# Design review of a minibinder against a phosphopantetheine-binding protein

The target was the phosphopantetheine-binding protein from Streptomyces sp. MUSC 14.

Target sequence: MNWDKRFEELLREYLPFLGADVPLEDDTDLRVSGLDSLGAVELLGSLEGAYGIHFVDDVLTLDTFATPAALWQTMTRLQQKKAA

Starting binder sequence: SEFRRRLIRKYKKEFRDWVNNNDDEAALEGAKELLERVRKLKKQYPEDEDIFSEAEEEALKTIKEKQ

A model of the two together, with the target as the first chain:
């Protein structure tokens, strides 16, 4: 996935167990890296502010927060919906 | 948001389990952190205030028990 630097910096704020020198990869396990359910709520809010999007329930599942790729893909879909 | 409400309900269970598997000092510090984070979210999402108040109550309960 080709997420931008802003996405990676925001996401890392919610991954306390992922070392700063460890690459954020498409299949990085966010839960193992320290993202809990409260952190997921906080992360959604940060992404809404940073990207000017609104996460609606019909695009969100628990799998959305499994990996950076899943989250980025959901954001891309939302940005396309916003434009429509 | 129903999804946000589901996540907070899920977190309440995660937090309770975590408290049960950690020592009292860690549980107290975690509860104080949870309280701060939840109060910020209550201000950000007033439409979900009731579910955040439930999480706030869990944090306060733990603080009382572990002090």
């Amino acid at each position: 996935m080709n997420w931008d630097k802003r996405f990676e910096e925001l996401l890392r704020e919610y991954l306390p167990f992922l070392g700063a020198d460890v690459p954020l990869e498409d299949d990085t396990d966010l839960r193992v890296s320290g993202l809990d359910s409260l952190g997921a709520v906080e992360l959604l809010g940060s992404l809404e502010g940073a990207y000017g999007i609104h996460f609606v329930d019909d695009v969100l599942t628990l799998d959305t927060f499994a990996t950076p790729a899943a989250l980025w893909q959901t954001m891309t879909r939302l940005q396309q919906k916003k434009a429509a | 948001s129903e999804f946000r409400r589901r996540l907070i309900r899920k977190y309440k269970k995660e937090f309770r389990d975590w408290v049960n598997n950690n020592d009292d000092e860690a549980a107290l510090e975690g509860a104080k952190e949870l309280l701060e984070r939840v109060r910020k979210l209550k201000k950000q999402y007033p439409e979900d205030e009731d579910i955040f108040s439930e999480a706030e109550e869990e944090a306060l309960k733990t603080i009382k028990e572990k002090q």

Every structure and binding outcome described here was computed rather than measured in an experiment.

## The first helix and the amino terminus

The first candidate, Ser1Glu, was predicted to bind less favorably than the starting design in simulations of the complex. At the binder's amino terminus, Ser1 had hydrogen-bonded to target Asp57, whereas glutamate hardly reached it. Trading a hydroxyl for a negative charge beside an aspartate probably explained the setback.

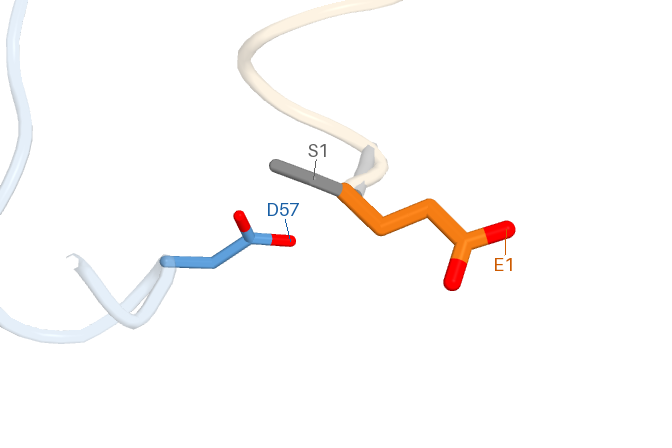
Ser1Glu is shown with the old side chain in gray, the new one in orange and target Asp57 in blue. These views use one predicted model apiece and draw its polar contacts as dashes; the text follows the consensus of the predictions, so the two can differ.

With Phe3Gly, Ile8Gln and Phe52Gln, the complex was predicted to form less readily. In the binder's first helix, Gly3 kept the backbone hydrogen bond to target Asp57 but had nothing to replace the ring against target Leu60, Thr61 and Phe65. Binder Gln8 still met target Val41, while Gln52 in the third helix did not. Lost hydrophobic packing was a likely cause, though no single substitution could be blamed.

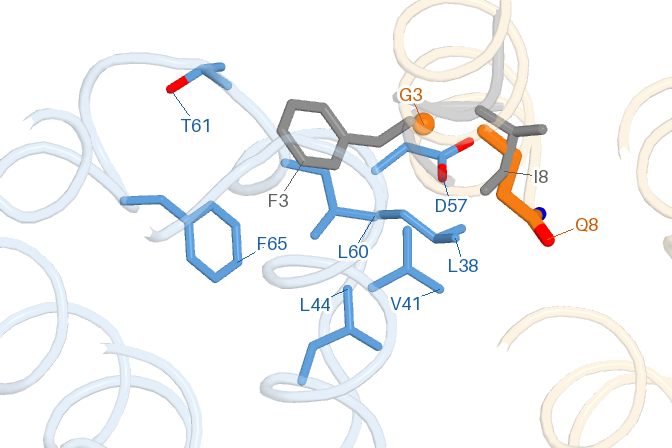
Phe3Gly and Ile8Gln are shown with target Leu38, Val41, Leu44, Asp57, Leu60, Thr61 and Phe65.

Glu2His, Arg4Gln and Glu14Arg, all in the first helix, together appeared strongly detrimental to predicted binding. Binder Glu2 had made a backbone hydrogen bond to target Asp57, binder Arg4 had rested on target Val41, and binder Glu14 had formed a salt bridge with target Arg31 and a hydrogen bond with target Ser37. The variant could not be placed reliably on the target, so there were no new contacts to explain the loss.

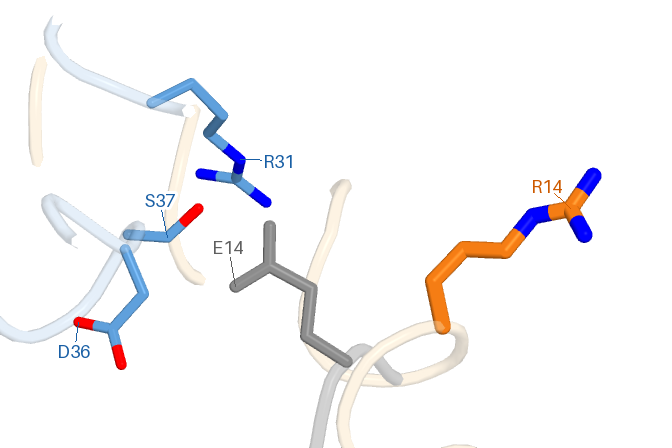
Glu14Arg is shown near target Arg31, Asp36 and Ser37, with the variant laid onto the earlier design's pose.

## The second helix and its adjoining loop

In simulations, the Gln44Tyr variant was predicted to bind about as favorably as the starting design, which remained the best design so far. The glutamine, in the binder's second helix, had only grazed target Gly45. Tyrosine lay against that glycine and hydrogen-bonded to its backbone, and binder Tyr45 gained a similar bond, yet the added contacts brought no clear advantage.

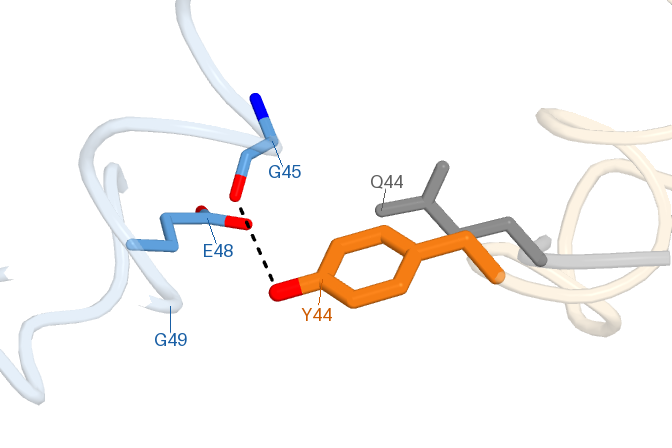
Gln44Tyr is shown with target Gly45, Glu48 and Gly49.

After Leu41Met and Tyr45Phe, the modelled complex formed less readily. Binder Leu41 had covered target Val41 and Glu42, but methionine kept only the latter. In the following loop, phenylalanine lacked the hydroxyl for a hydrogen bond to target Glu48, and binder Arg37 also stopped packing against target Glu42. Either substitution could have contributed, and neither was kept.

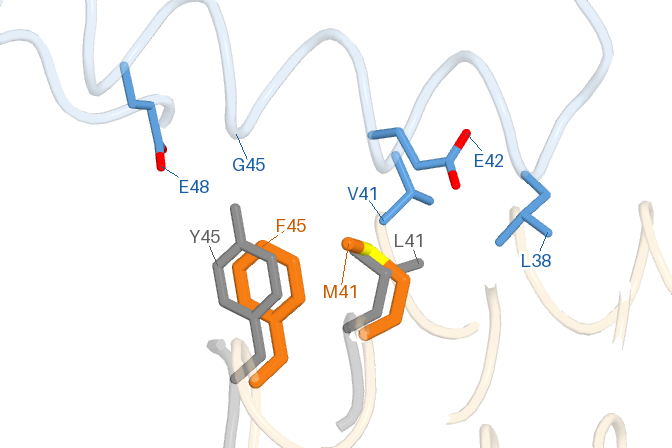
Leu41Met and Tyr45Phe are shown with target Leu38, Val41, Glu42, Gly45 and Glu48.

Arg6Met, Gln44Arg and Lys64Arg together appeared beneficial to computed binding, and all were carried forward in the best design so far. Binder Arg44 lay across target Gly45, hydrogen-bonded to its backbone and formed a salt bridge with target Glu48, a pairing that tyrosine could not offer. In the first helix, Met6 reached target Leu62 where arginine had made no lasting contact, and binder Lys10 joined it there. Binder Arg64, in the third helix, stayed out of the interface. Both charge pairing and hydrophobic contact plausibly helped, but their effects were not separated.

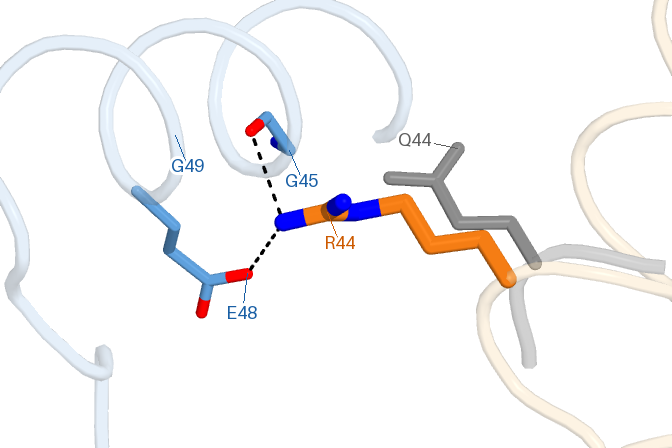
Gln44Arg is shown with target Gly45, Glu48 and Gly49.

## The hydrophobic patch and the acidic side chains

The Ser1Thr, Phe3Gly and Phe52Met candidate was computed to bind far less favorably than the best design so far. Binder Thr1 preserved the hydrogen bond to target Asp57, and position 52 only brushed target Val41 before and after. Glycine again gave up the patch of target Leu60, Thr61, Leu62 and Phe65, and binder Met6 lost its contact there too. Uncovering that largely nonpolar surface seemed the likeliest cause.

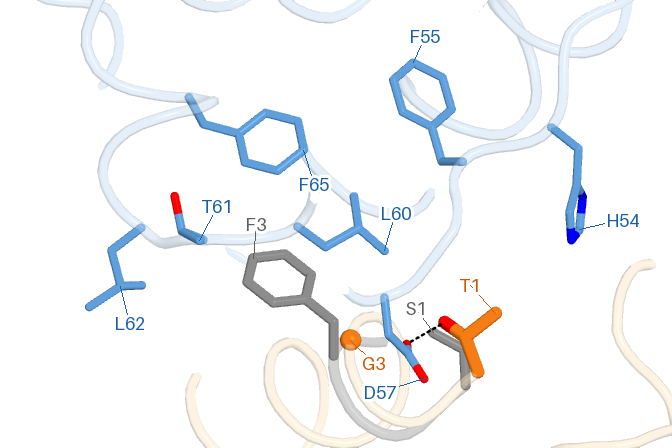
Phe3Gly and Ser1Thr are shown with target residues including Asp57, Leu60, Thr61, Leu62 and Phe65.

With Glu14Asp, Leu34Gln and Arg37Thr, the complex was expected to form less readily. The binder's shorter Asp14 lost the links to target Arg31 and Ser37, and binder Tyr11 came away from target Asp36 and Ser37. In the second helix, position 34 remained marginal, while Thr37 still touched target Leu38 and Glu42 but could not form the salt bridge to the glutamate. The lost polar contacts may have mattered collectively.

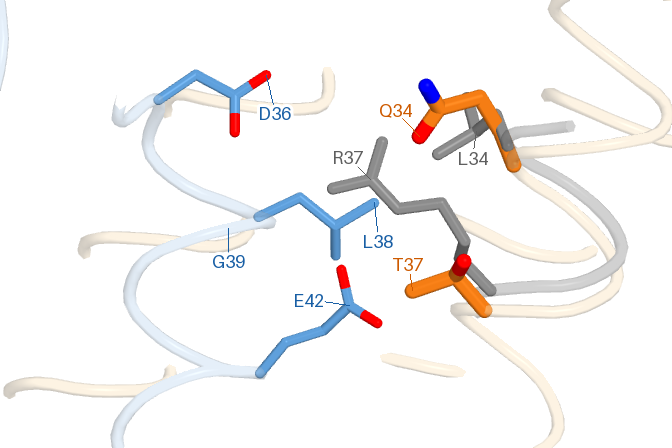
Arg37Thr and Leu34Gln are shown with target Asp36, Leu38, Gly39 and Glu42.

Ser1Thr, Val38Gln and Arg44Tyr appeared highly detrimental to modelled binding. Binder Thr1 kept the bond to target Asp57, and Gln38, like the valine it replaced, scarcely met target Leu38. Binder Tyr44 retained the contacts with target Gly45 but lost the salt bridge to target Glu48. Since tyrosine had earlier matched glutamine here, that loss might not explain so large a drop; the polar Gln38 may also have disturbed the binder's own packing.

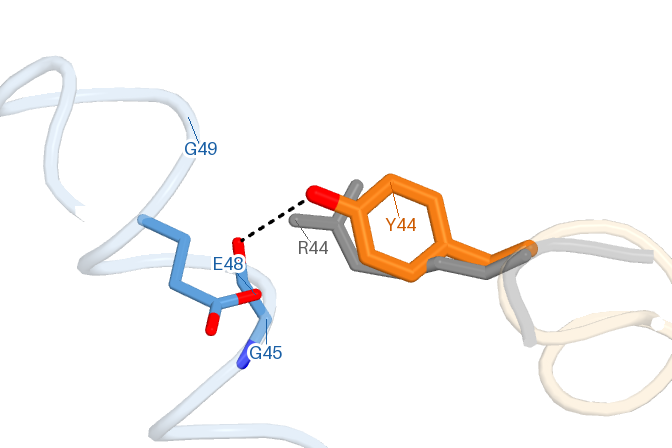
Arg44Tyr is shown with target Gly45, Glu48 and Gly49.

Simulations predicted that the Arg4Ile, Glu14Leu and Tyr45Phe candidate would bind about as favorably as the best design so far, and it was not adopted. Binder Ile4 took over arginine's contact with target Val41, while Leu14 gave up the bonds to target Arg31 and Ser37. Binder Phe45 lost the hydrogen bond to target Glu48 but settled against target Val41 and Gly45. Either the new packing compensated, or those polar contacts were worth little.

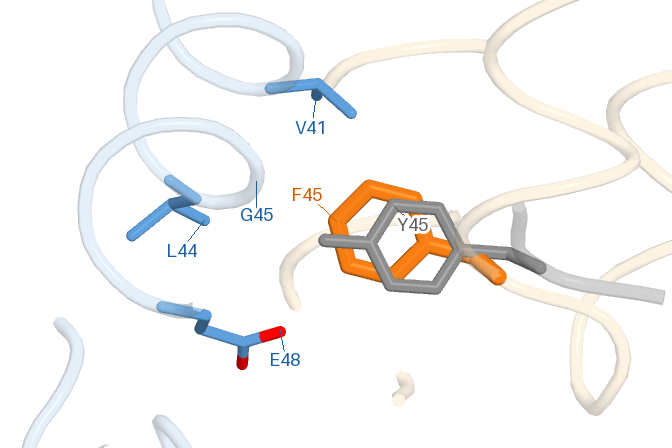
Tyr45Phe is shown with target Val41, Leu44, Gly45 and Glu48.

Upon Glu2Phe and Arg37Val, the predicted complex formed less readily. Binder position 2 kept its hydrogen bond to target Asp57, which ran through the backbone. Binder Val37 still met target Leu38 and Glu42, but without the salt bridge. Elsewhere, binder Glu14 lost its bonds to target Ser37, and binder Lys10 came near the like-charged target Arg31.

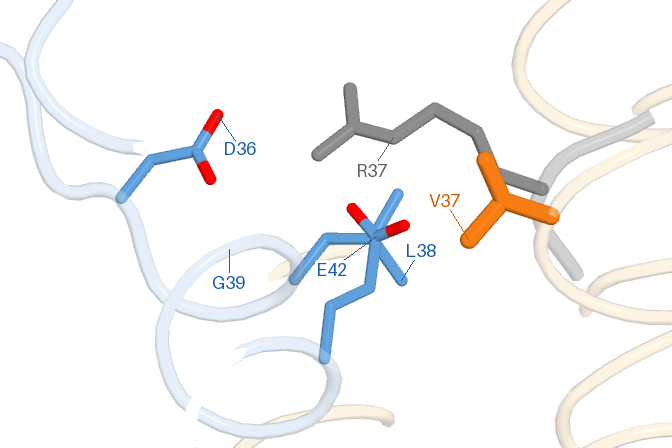
Arg37Val is shown with target Asp36, Leu38, Gly39 and Glu42.

Pairing Glu2Phe with Arg37Leu appeared severely detrimental to predicted binding. The backbone bond to target Asp57 again survived, and leucine touched target Leu38 and Glu42 with no charge to offer. Every uncharged replacement of binder Arg37 had thus accompanied a setback, suggesting that packing alone was insufficient there, although none was tested by itself. The contacts did not explain why leucine fared worse than valine.

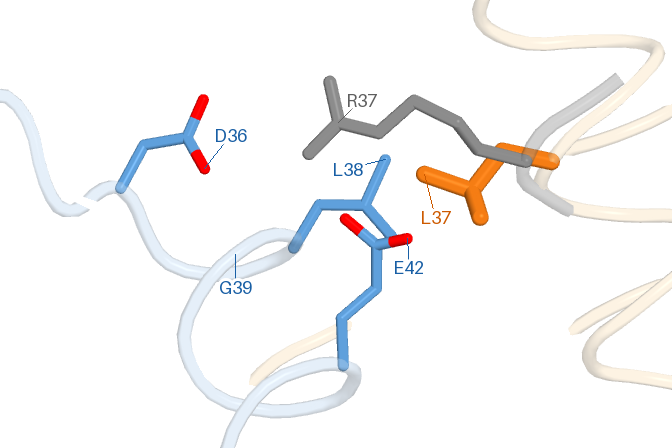
Arg37Leu is shown with target Asp36, Leu38, Gly39 and Glu42.

## The first helix along target Ser37 and Val41

In simulations, the Ile8Tyr and Tyr11Lys candidate was predicted to bind far less favorably than the best design so far. Binder Tyr8 lost isoleucine's contact with target Val41. Binder Tyr11 had covered target Asp36, Ser37 and Leu38, whereas lysine packed only against the leucine. Both Lys11 and Arg37 of the binder gained salt bridges to target Asp36, while its Arg44 lost the one to target Glu48. The new charge pairs apparently could not make up for the poorer fit.

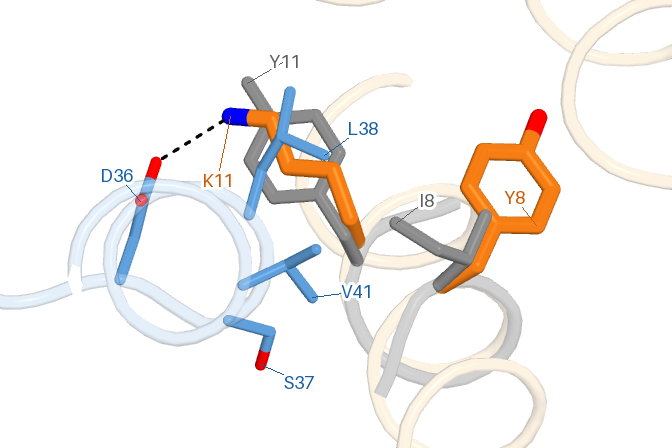
Tyr11Lys and Ile8Tyr are shown with target Asp36, Ser37, Leu38 and Val41.

With Ile8Met alone, the modelled complex formed about as readily, and isoleucine was retained. Methionine kept the contact with target Val41 and extended to target Leu38, while binder Leu7 picked up target Ala40. The position seemed to accept a flexible hydrophobic side chain without rewarding its extra reach.

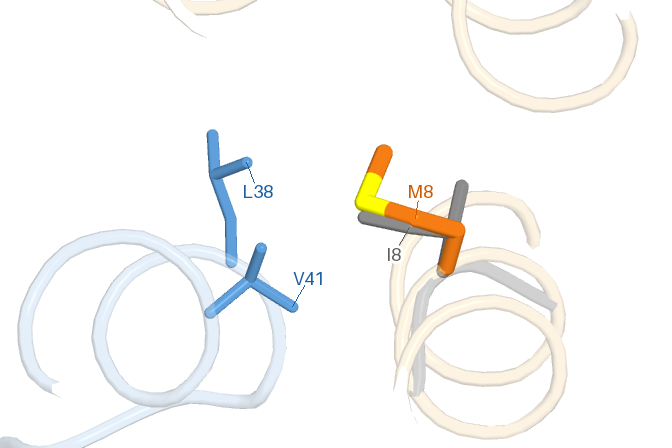
Ile8Met is shown with target Leu38 and Val41.

Lys12Leu appeared beneficial to computed binding and entered the best design so far. Neither side chain made lasting contact with the target. Farther off, binder Tyr45 gained a hydrogen bond to the backbone of target Gly45 and packing against target Glu48, while the first helix shed some contacts with target Ser37 and Leu62. The benefit was presumably indirect, perhaps through the stability or position of the helix.

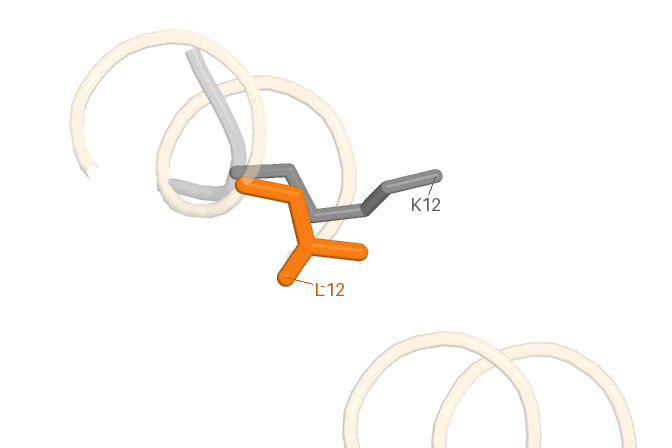
Lys12Leu is shown with no target residue close enough to be drawn.

The Phe3Met and Glu14Arg candidate was predicted to bind more favorably than the best design so far, and both substitutions were kept. Binder Met3 preserved the backbone bond to target Asp57 and covered the same patch as phenylalanine. Binder Leu7 reached target Phe65, and both it and binder Tyr11 gained backbone hydrogen bonds with target Ser37. Flexible methionine may have let the helix seat more closely, though its effect was not isolated. Binder position 14 had no stable target contact before or after, and the result suggested that the earlier setback involving Glu14Arg depended on the surrounding sequence.

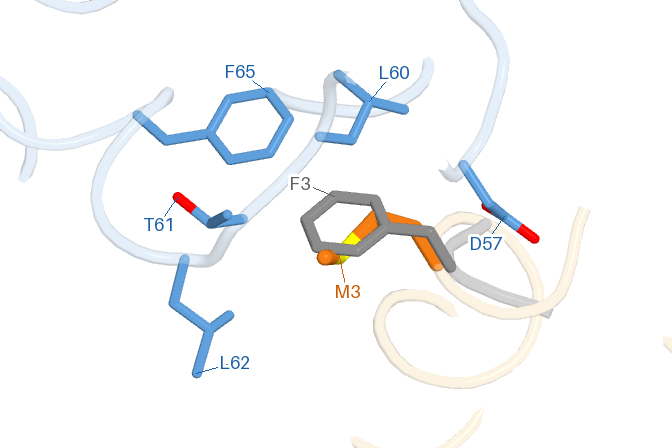
Phe3Met is shown with target Asp57, Leu60, Thr61, Leu62 and Phe65.

Upon Leu7Phe and Tyr11Met, the complex was predicted to form less readily, and neither was kept. Binder Phe7 added contacts with target Ala40 and Leu62, but binder Met3 lost target Phe65, and binder Met11 held only target Leu38. Both backbone hydrogen bonds with target Ser37 disappeared. The larger ring may have crowded the helix, or the loss of tyrosine's broad face may have been responsible.

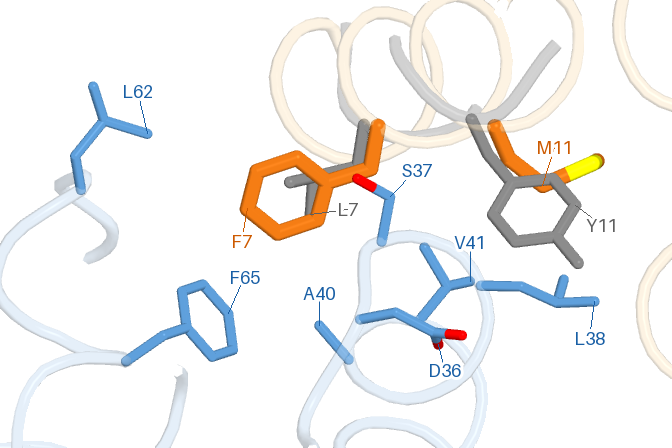
Leu7Phe and Tyr11Met are shown with target Asp36, Ser37, Leu38, Ala40, Val41, Leu62 and Phe65.

## The interface as a whole

The best design overall carried Phe3Met, Arg6Met, Lys12Leu, Glu14Arg, Gln44Arg and Lys64Arg. It was predicted to bind far more favorably than the starting design, with a confidently modelled interface.

Final binder sequence: SEMRRMLIRKYLKRFRDWVNNNDDEAALEGAKELLERVRKLKKRYPEDEDIFSEAEEEALKTIREKQ

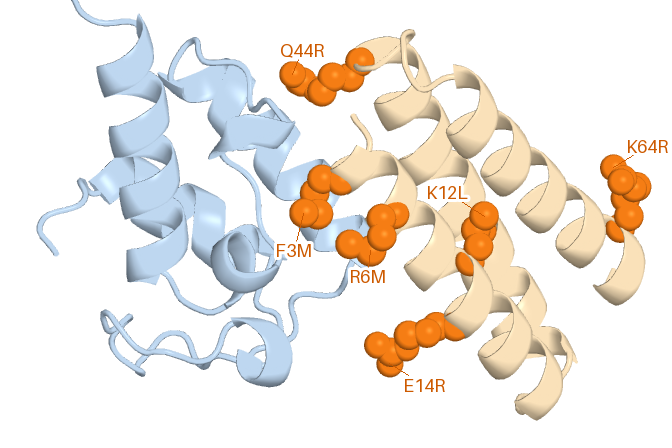
The whole final complex is shown with the target in pale blue, the binder in pale orange and the side chains that differ from the start as orange spheres.

The predictions favored a hydrophobic face on the binder's first helix. Its Met3 and Met6 covered the patch around target Leu62, its Leu7 and an isoleucine or methionine at position 8 met target Val41, and its Tyr11 spanned target Asp36 to Leu38. Binder Ser1 and the adjacent backbone held target Asp57, and leucine was preferred to lysine at binder position 12, outside the interface.

On the second helix, the predictions favored Arg37 opposite target Glu42, Leu41 against target Val41, and Arg44 over target Gly45, although the salt bridge from Arg44 to target Glu48 did not persist in the final model. Binder Tyr45 hydrogen-bonded to that glutamate, but phenylalanine was tolerated in one combination, as were changes at binder positions 4 and 14.

The computed outcomes argued against glutamate at binder position 1, glycine at 3 and uncharged residues at 37, and more tentatively against aromatic rings at 7 or 8 and the removal of Tyr11. Except for the glutamate, each of these cautions rested on candidates with several substitutions.